# Substitutions at an antibody interface with glutamate–cysteine ligase

## The starting interface

The starting design was an antibody Fv modelled against a helix and nearby loops of glutamate–cysteine ligase from Eubacteriales, in a sequence that may represent one domain of the enzyme. All structures and binding outcomes described here were computed predictions rather than measurements.

Target: MIEYENYGKLESLAELENAIEMGLDIEFLLYDTRYNISWRDNKPFICECPEGVAKFFDTSELLLQRYEVGDNPLKSLWGDMKILSM

Starting design: VH: QVQLQESGPGLVKPSETLSVTCTVSGGSVSSKYTTWGWIRQPPGKGLEWIGSIFTNGNTYYNPSLKSRVTISVDTSKNQFSLKLSSVTAADTAVYYCARNTLRFTHFGIISIGIYFDHWGQGTLVTVSS VL: DIQMTQSPSTLSASVGDSVTITCRASQSISNYLAWYQQKPGKAPKLLIYKASTLESGVPSRFSGSGSGTEFTLTISSLQPDDFATYYCQQADPRSPTFGQGTKLEIK

Folding the sequences together gives this model.
């Protein structure tokens, strides 16, 4: 895990997709809530940290398309993510 | 310093299974931020990616080979392996193992993708009766 | 699969020349591109990643440029050690693909 004094920013949706597909353990802030994206039993999941329930998806594409923050899919919010670690 | 060394059978008969093993030294096959790959090169021809395995166990395979390929890791021996079933003469090639490692700055991720930064020396596998 | 096409297939040049090799992707790959050098009987060596970033230990006479679908590798002031085959590779972790190679031969 790499810890930052400043938050990292994604360059593109493809960078996020690739990071998930490469199996990274991604922690980020989105609108003052902390999230974790990772893998368990060969399925990607997302949870709100530290005590949120993990939500599992069959693919990273489905995770990004179907997990919503507010009324927006995570896929559309990648630019607002502040990466804490990967 | 990480070093990779392939070990293979040299000769395999048609219809049998080709098996090649990569031994990792100077580092761990379970190292974080690392992807292990297999690439082959038929004599006198170009490079063809076969497949990769990530530290979380996810594997991806070249679609043209996917039905015949398995990549696995043996952490106790610090090795990862390739099996290619039902071989023909078209599978004759030098087989390389290779490593990709992620690159970061303290401000964020600067390199998310597969860039094979270390390679074994390669081992020739010939498919012939 | 994303197809990578290199040009030219073979290039003849003299020591001291500057040369450019082109790589084209069948769809946009942003800057997710690598260049490799391979000498006969040896494994490929990573030269450039992320289209333009030099791998540690690679001489500065090697440079890469491009984004989207068109990329170039430039080698300035060719040395005898630079006569080799060069491959581009798009870097998608789900299915990276290589170009067919460009053989750089001594004139």
């Amino acid at each position: 895990m790499i810890e930052y004094e400043n938050y990292g920013k994604l360059e593109s949706l493809a960078e996020l997709e690739n990071a998930i597909e490469m199996g990274l353990d991604i922690e980020f802030l989105l609108y003052d809530t902390r999230y974790n994206i990772s893998w368990r039993d060969n399925k990607p999941f997302i949870c709100e940290c530290p005590e949120g329930v993990a939500k599992f998806f069959d693919t990273s594409e489905l995770l990004l398309q179907r997990y919503e923050v507010g009324d927006n899919p995570l896929k559309s919010l990648w630019g607002d993510m502040k990466i804490l670690s990967m | 310093q990480v070093q990779l060394q392939e070990s293979g059978p040299g000769l395999v008969k048609p219809s049998e299974t080709l098996s090649v093993t990569c031994t990792v030294s100077g580092g761990s096959v379970s190292s974080k931020y690392t992807t292990w790959g297999w690439i082959r090169q038929p004599p006198g021809k170009g490079l063809e990616w076969i497949g990769s395995i990530f530290t979380n166990g996810n594997t991806y395979y070249n679609p043209s080979l996917k039905s015949r390929v398995t990549i696995s890791v043996d952490t106790s021996k610090n090795q990862f392996s390739l099996k290619l079933s039902s071989v023909t003469a078209a599978d004759t090639a030098v087989y390389y193992c290779a490593r990709n490692t992620l690159r970061f700055t303290h401000f964020g991720i600067i390199s998310i993708g597969i860039y094979f930064d270390h390679w074994g020396q390669g081992t020739l596998v010939t498919v012939s009766s | 699969d994303i197809q990578m096409t290199q040009s030219p297939s073979t290039l003849s040049a003299s020591v001291g020349d500057s040369v450019t090799i082109t790589c084209r992707a069948s769809q946009s790959i942003s800057n997710y591109l690598a260049w490799y050098q391979q000498k006969p009987g040896k494994a490929p060596k990573l030269l450039i990643y992320k289209a333009s970033t030099l791998e540690s230990g690679v001489p500065s006479r090697f440079s890469g440029s491009g984004s989207g679908t068109e990329f170039t590798l430039t080698i300035s002031s060719l040395q005898p050690d630079d006569f080799a085959t060069y491959y581009c590779q798009q870097a998608d972790p789900r299915s990276p693909t290589f170009g067919q190679g460009t053989k750089l031969e001594i004139k």

The prefixes H: and L: denote the binder's heavy and light chains, and target residues carry none. Numbering is sequential along each chain.

H:Ile112, L:Tyr32, L:Pro93 and L:Arg94 lay along the target helix spanning Ala14 to Met22. H:Phe54, H:Leu102 and L:Pro93 converged on Met22, while H:Tyr33 rested against Leu24 and Met86. Polar contacts included hydrogen bonds from H:Tyr60 to Glu21 and a salt bridge from L:Lys50 to Glu11. Each variant was made from the working design, the best found up to that point, and compared with it.

## The heavy-chain loops

H:I109V shortened a CDR-H3 residue that rested on Met86. Scoring suggested essentially unchanged binding, and isoleucine was retained. Valine lost Met86 and only grazed Glu15, implying that the original contact contributed little.

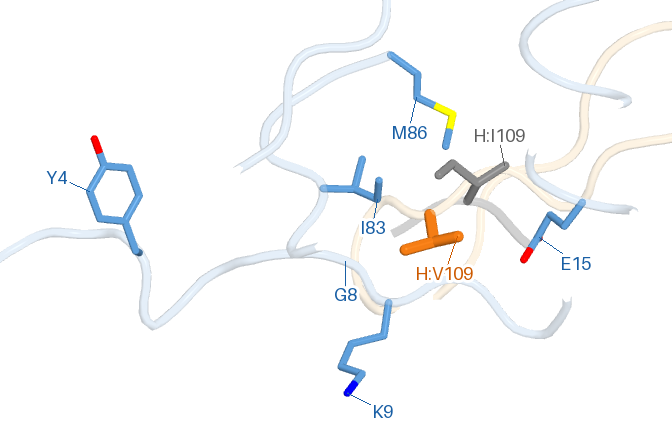
H:I109V is shown near Glu15 and Met86, with the old side chain gray, the new one orange and target residues blue. These views use one predicted model apiece and draw its polar contacts as dashes; a bond that most other predictions lack is treated as absent in the text.

H:N56W enlarged a CDR-H2 residue that brushed Gly23, Trp39 and Asn42. Predicted binding worsened, and the variant was set aside. Its placement on the target was uncertain, so crowding by the indole ring was only a possible explanation.

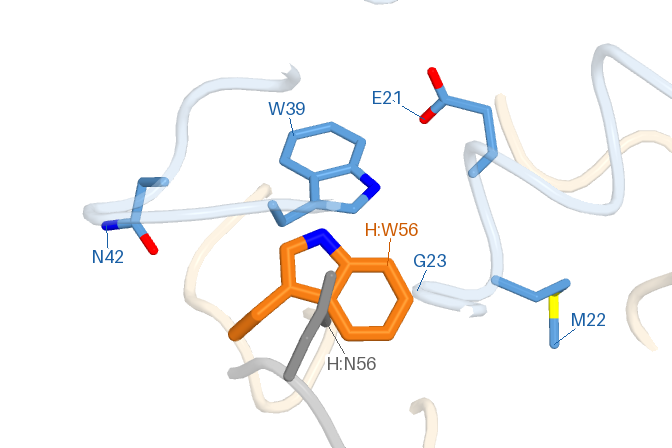
H:N56W is shown with Gly23, Trp39 and Asn42.

H:F54S removed the CDR-H2 ring that lay against Met22. The variant showed far poorer predicted binding and was discarded. No reliable bound arrangement emerged, but a small polar serine probably could not cover the hydrophobic methionine.

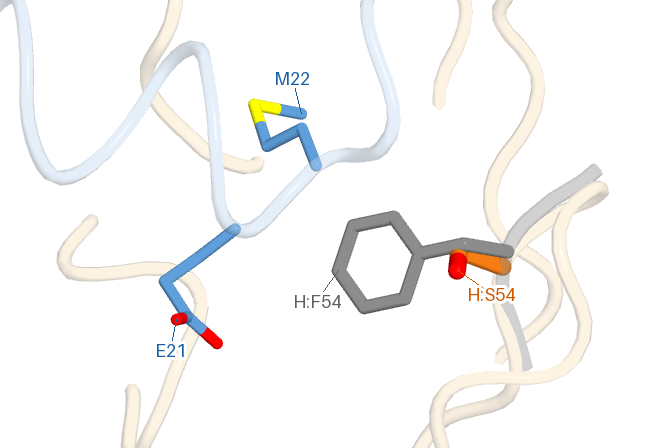
H:F54S is shown with Glu21 and Met22.

H:I114L moved the branch point of a CDR-H3 side chain in marginal contact with Met22. It seemed to leave computed affinity intact and was not adopted. The binder shifted and leucine found no persistent partner, suggesting little dependence on this contact.

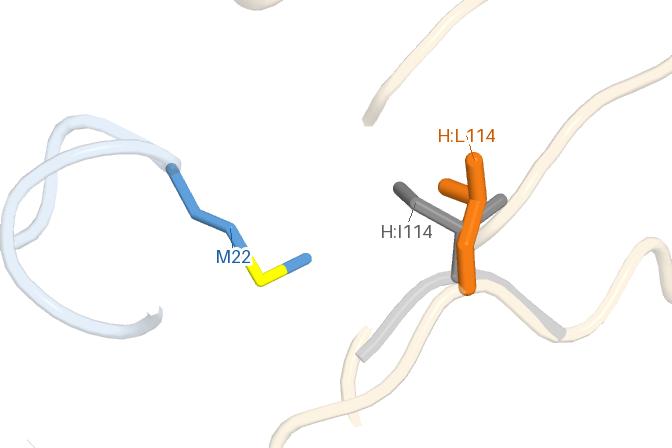
H:I114L is shown with Met22.

H:Y60H replaced the CDR-H2 tyrosine that hydrogen-bonded to both the backbone and side chain of Glu21. This made the Fv a better predicted binder, and the variant became the working design. Histidine kept the side-chain bond. Its smaller ring may have fitted more easily beside the glutamate, although the contacts alone did not explain the gain.

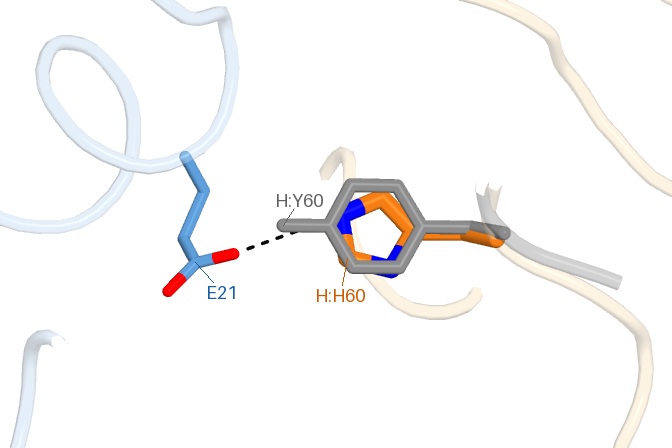
H:Y60H is shown with Glu21.

H:I112S changed a CDR-H3 residue that, in the working design, lay across Glu15, Asn18, Ala19 and Met86. The modelled hold on the target loosened, and isoleucine stayed. In a shifted complex, serine touched Asn18 and Ala19 and hydrogen-bonded to the Glu15 backbone, while H:Ile110 took up Met86. These contacts apparently did not make up for the lost nonpolar surface.

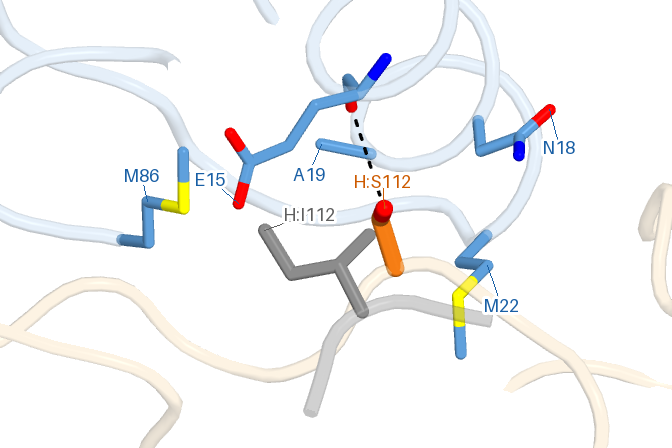
H:I112S is shown with Glu15, Asn18, Ala19 and Met86.

## Contacts near Trp39 and the target's termini

H:N58T altered a CDR-H2 residue that by then only skimmed Trp39 and Asn42. The calculation suggested similar binding, so asparagine remained. Threonine settled against Trp39 and H:Asn56 against Gly23, but this extra packing was perhaps too peripheral to matter.

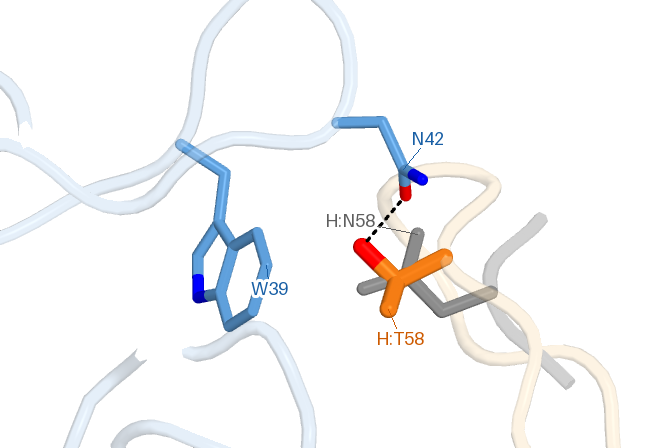
H:N58T is shown with Trp39 and Asn42.

H:F107W enlarged a CDR-H3 ring that lightly touched Tyr4. Predicted binding held steady, and the substitution was not kept. Tryptophan made only glancing contact with Asn6 and Tyr7, probably leaving most of its added surface unused.

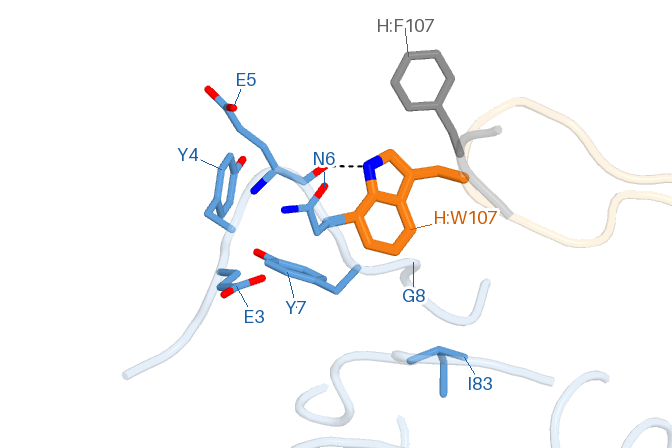
H:F107W is shown with Tyr4, Asn6 and Tyr7.

H:H106Y exchanged the neighbouring histidine, also at the edge of Tyr4. The variant showed about the same computed binding and was not carried forward. Tyrosine formed a hydrogen bond to Glu5, which may have offered little advantage over bonds to water.

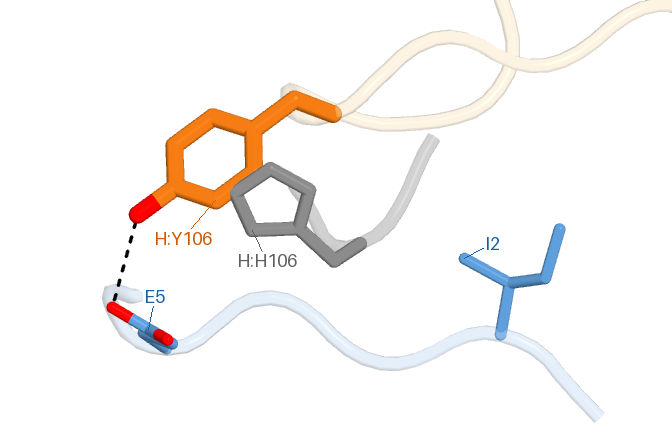
H:H106Y is shown with Ile2 and Glu5.

H:I109A reduced the isoleucine side chain on Met86 to a methyl group. Modelled affinity appeared intact, and the working design was unchanged. Alanine had no lasting target contact. Together with the valine result, this suggested a dispensable side chain, perhaps because H:Tyr33 and H:Ile112 also covered Met86.

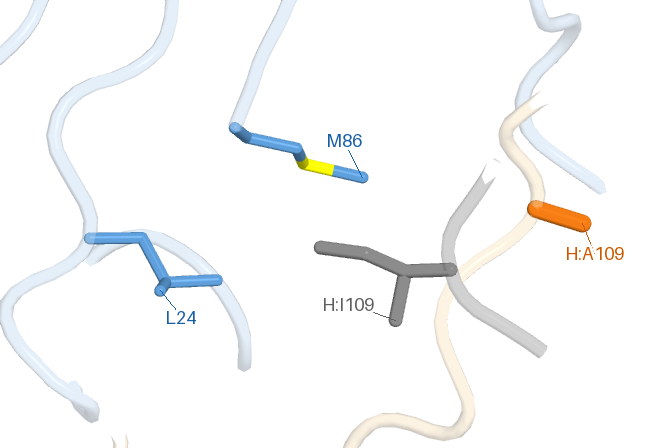
H:I109A is shown with Leu24 and Met86.

## Both chains along the target helix

L:P93L replaced the CDR-L3 proline seated against Asn18, Glu21 and Met22. The result was a far poorer predicted binder than the working design and was rejected. The complex could not be modelled with confidence. Leucine may have been too bulky, or the loop may have needed proline's backbone restraint.

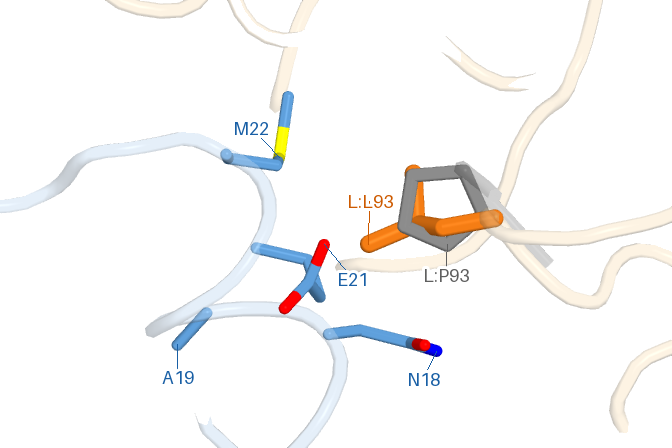
L:P93L is shown with Asn18, Glu21 and Met22.

L:Y32F removed the hydroxyl from a CDR-L1 tyrosine that contacted Ala14 and Glu15 and hydrogen-bonded to the Glu15 backbone. The computed hold tightened, and the substitution joined H:Y60H in the working design. Phenylalanine preserved the packing without the bond, suggesting that shielding the hydroxyl from water had cost more than the bond returned.

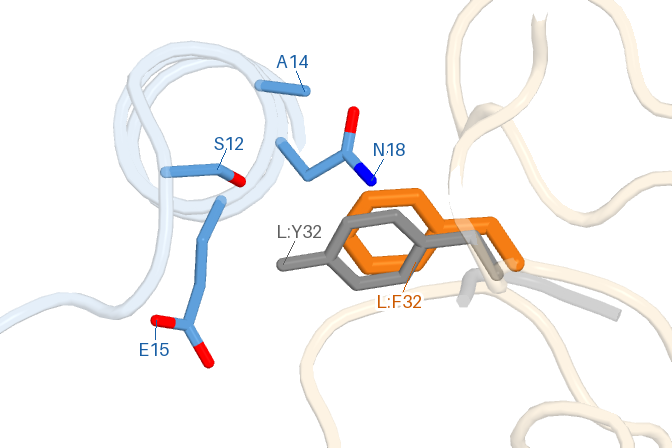
L:Y32F is shown with Ala14 and Glu15.

L:P93I put a β-branched residue in place of the proline against Asn18, Glu21 and Met22. Scoring suggested much poorer binding, and proline was retained. Isoleucine kept those partners and added a backbone hydrogen bond to Asn18, while H:His60 gained packing against Glu21, so the contacts did not account for the loss. With the leucine result, it pointed to a need for proline's compact shape or rigidity.

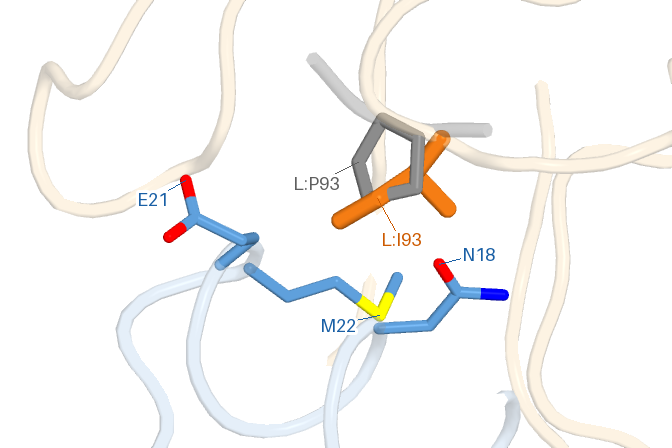
L:P93I is shown with Asn18, Glu21 and Met22.

H:F54L exchanged the aromatic ring on Met22 for an aliphatic side chain. Predicted binding held, and phenylalanine stayed. Leucine still covered Met22, although H:Tyr33 lost its packing against Met86 and H:His60 lost a bond it had by then made to the Glu21 backbone. The contrast with serine suggested that hydrophobic bulk mattered more here than aromaticity.

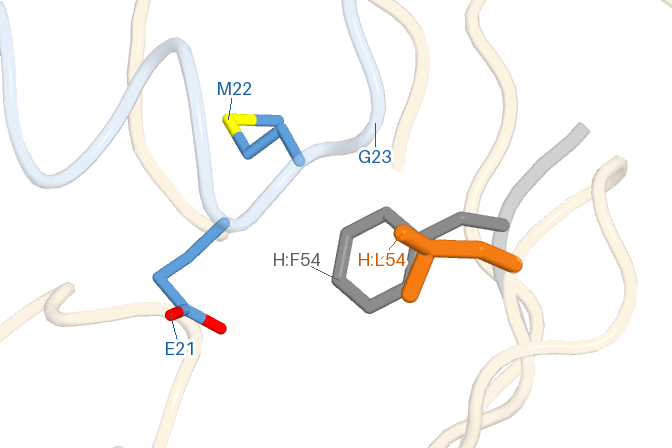
H:F54L is shown with Glu21, Met22 and Gly23.

H:G113F added a ring where a CDR-H3 glycine grazed Asn18 and Met22. The variant showed far poorer computed binding and was dropped. No dependable binding geometry was found. There was plausibly no room beside the helix, or the loop required a conformation favored by glycine.

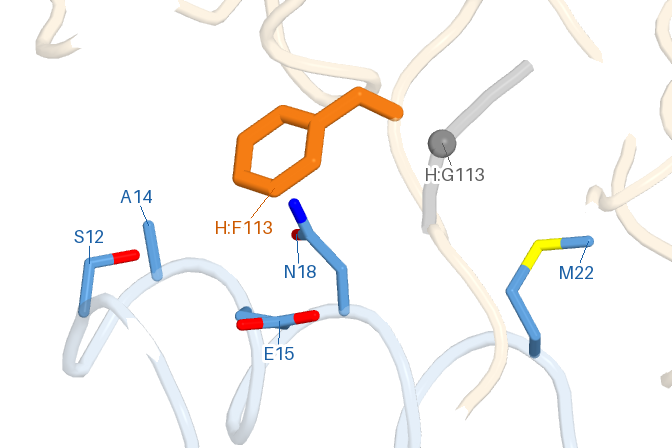
H:G113F is shown with Glu15, Asn18 and Met22.

L:S30E introduced a carboxylate at a CDR-L1 position with no consistent target contact. It seemed to enhance predicted affinity and entered the working design. Glutamate hydrogen-bonded to Ser12 in the loop preceding the helix, probably spanning a gap too wide for the original serine.

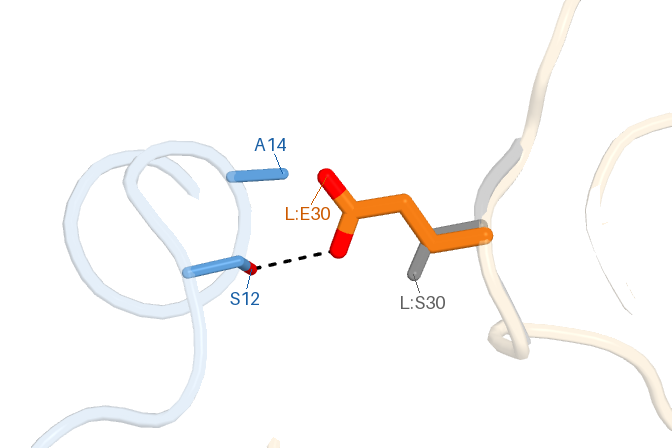
L:S30E is shown with Ser12 and Ala14.

L:R94S removed a CDR-L3 arginine that formed a salt bridge with Glu17 and leaned on Glu21. This made the Fv a far poorer predicted binder, and arginine was retained. Serine still touched Glu21, as H:Phe54 now did, but both the Glu17 bridge and that between L:Lys50 and Glu11 disappeared. Lost charge pairing with this acidic surface was the likely cause.

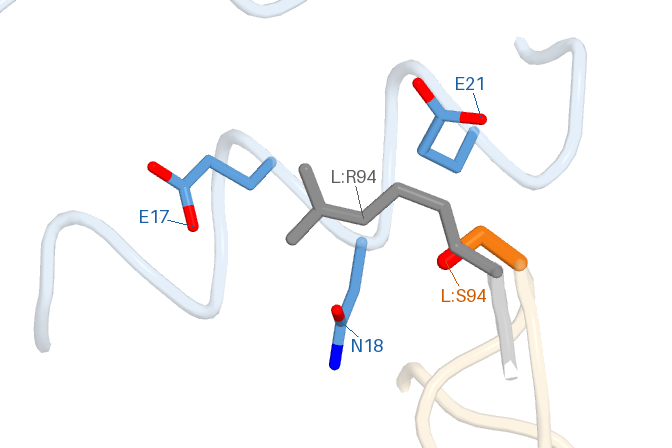
L:R94S is shown with Glu17, Asn18 and Glu21.

## The interface as a whole

The best design combined H:Y60H, L:Y32F and L:S30E. Its predicted binding was far better than that of the starting design, and its interface was modelled with confidence.

Final design: VH: QVQLQESGPGLVKPSETLSVTCTVSGGSVSSKYTTWGWIRQPPGKGLEWIGSIFTNGNTHYNPSLKSRVTISVDTSKNQFSLKLSSVTAADTAVYYCARNTLRFTHFGIISIGIYFDHWGQGTLVTVSS VL: DIQMTQSPSTLSASVGDSVTITCRASQSIENFLAWYQQKPGKAPKLLIYKASTLESGVPSRFSGSGSGTEFTLTISSLQPDDFATYYCQQADPRSPTFGQGTKLEIK

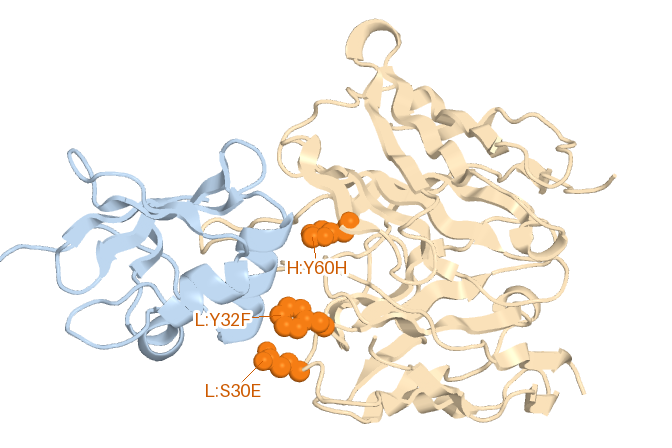
The final complex is shown with the target pale blue, the binder pale orange and the side chains introduced by H:Y60H, L:Y32F and L:S30E as orange spheres.

The predictions favored close nonpolar packing along the target helix: a sizeable hydrophobic residue at H:54, isoleucine at H:112, proline at L:93 and phenylalanine over tyrosine at L:32. Around this core they favored polar partners, namely H:His60 for Glu21, L:Glu30 for Ser12 and the positive charge of L:Arg94 for Glu17. H:Tyr33, H:Leu102 and L:Lys50 also contacted the target but were never varied, leaving their preferences unknown.

The substitutions tried at H:58, H:106, H:107, H:109 and H:114 made little predicted difference, even when they added contacts. The changes to avoid, according to the predictions, were serine at H:54, H:112 or L:94, branched aliphatic residues in place of L:Pro93, and large aromatic rings at H:56 or H:113.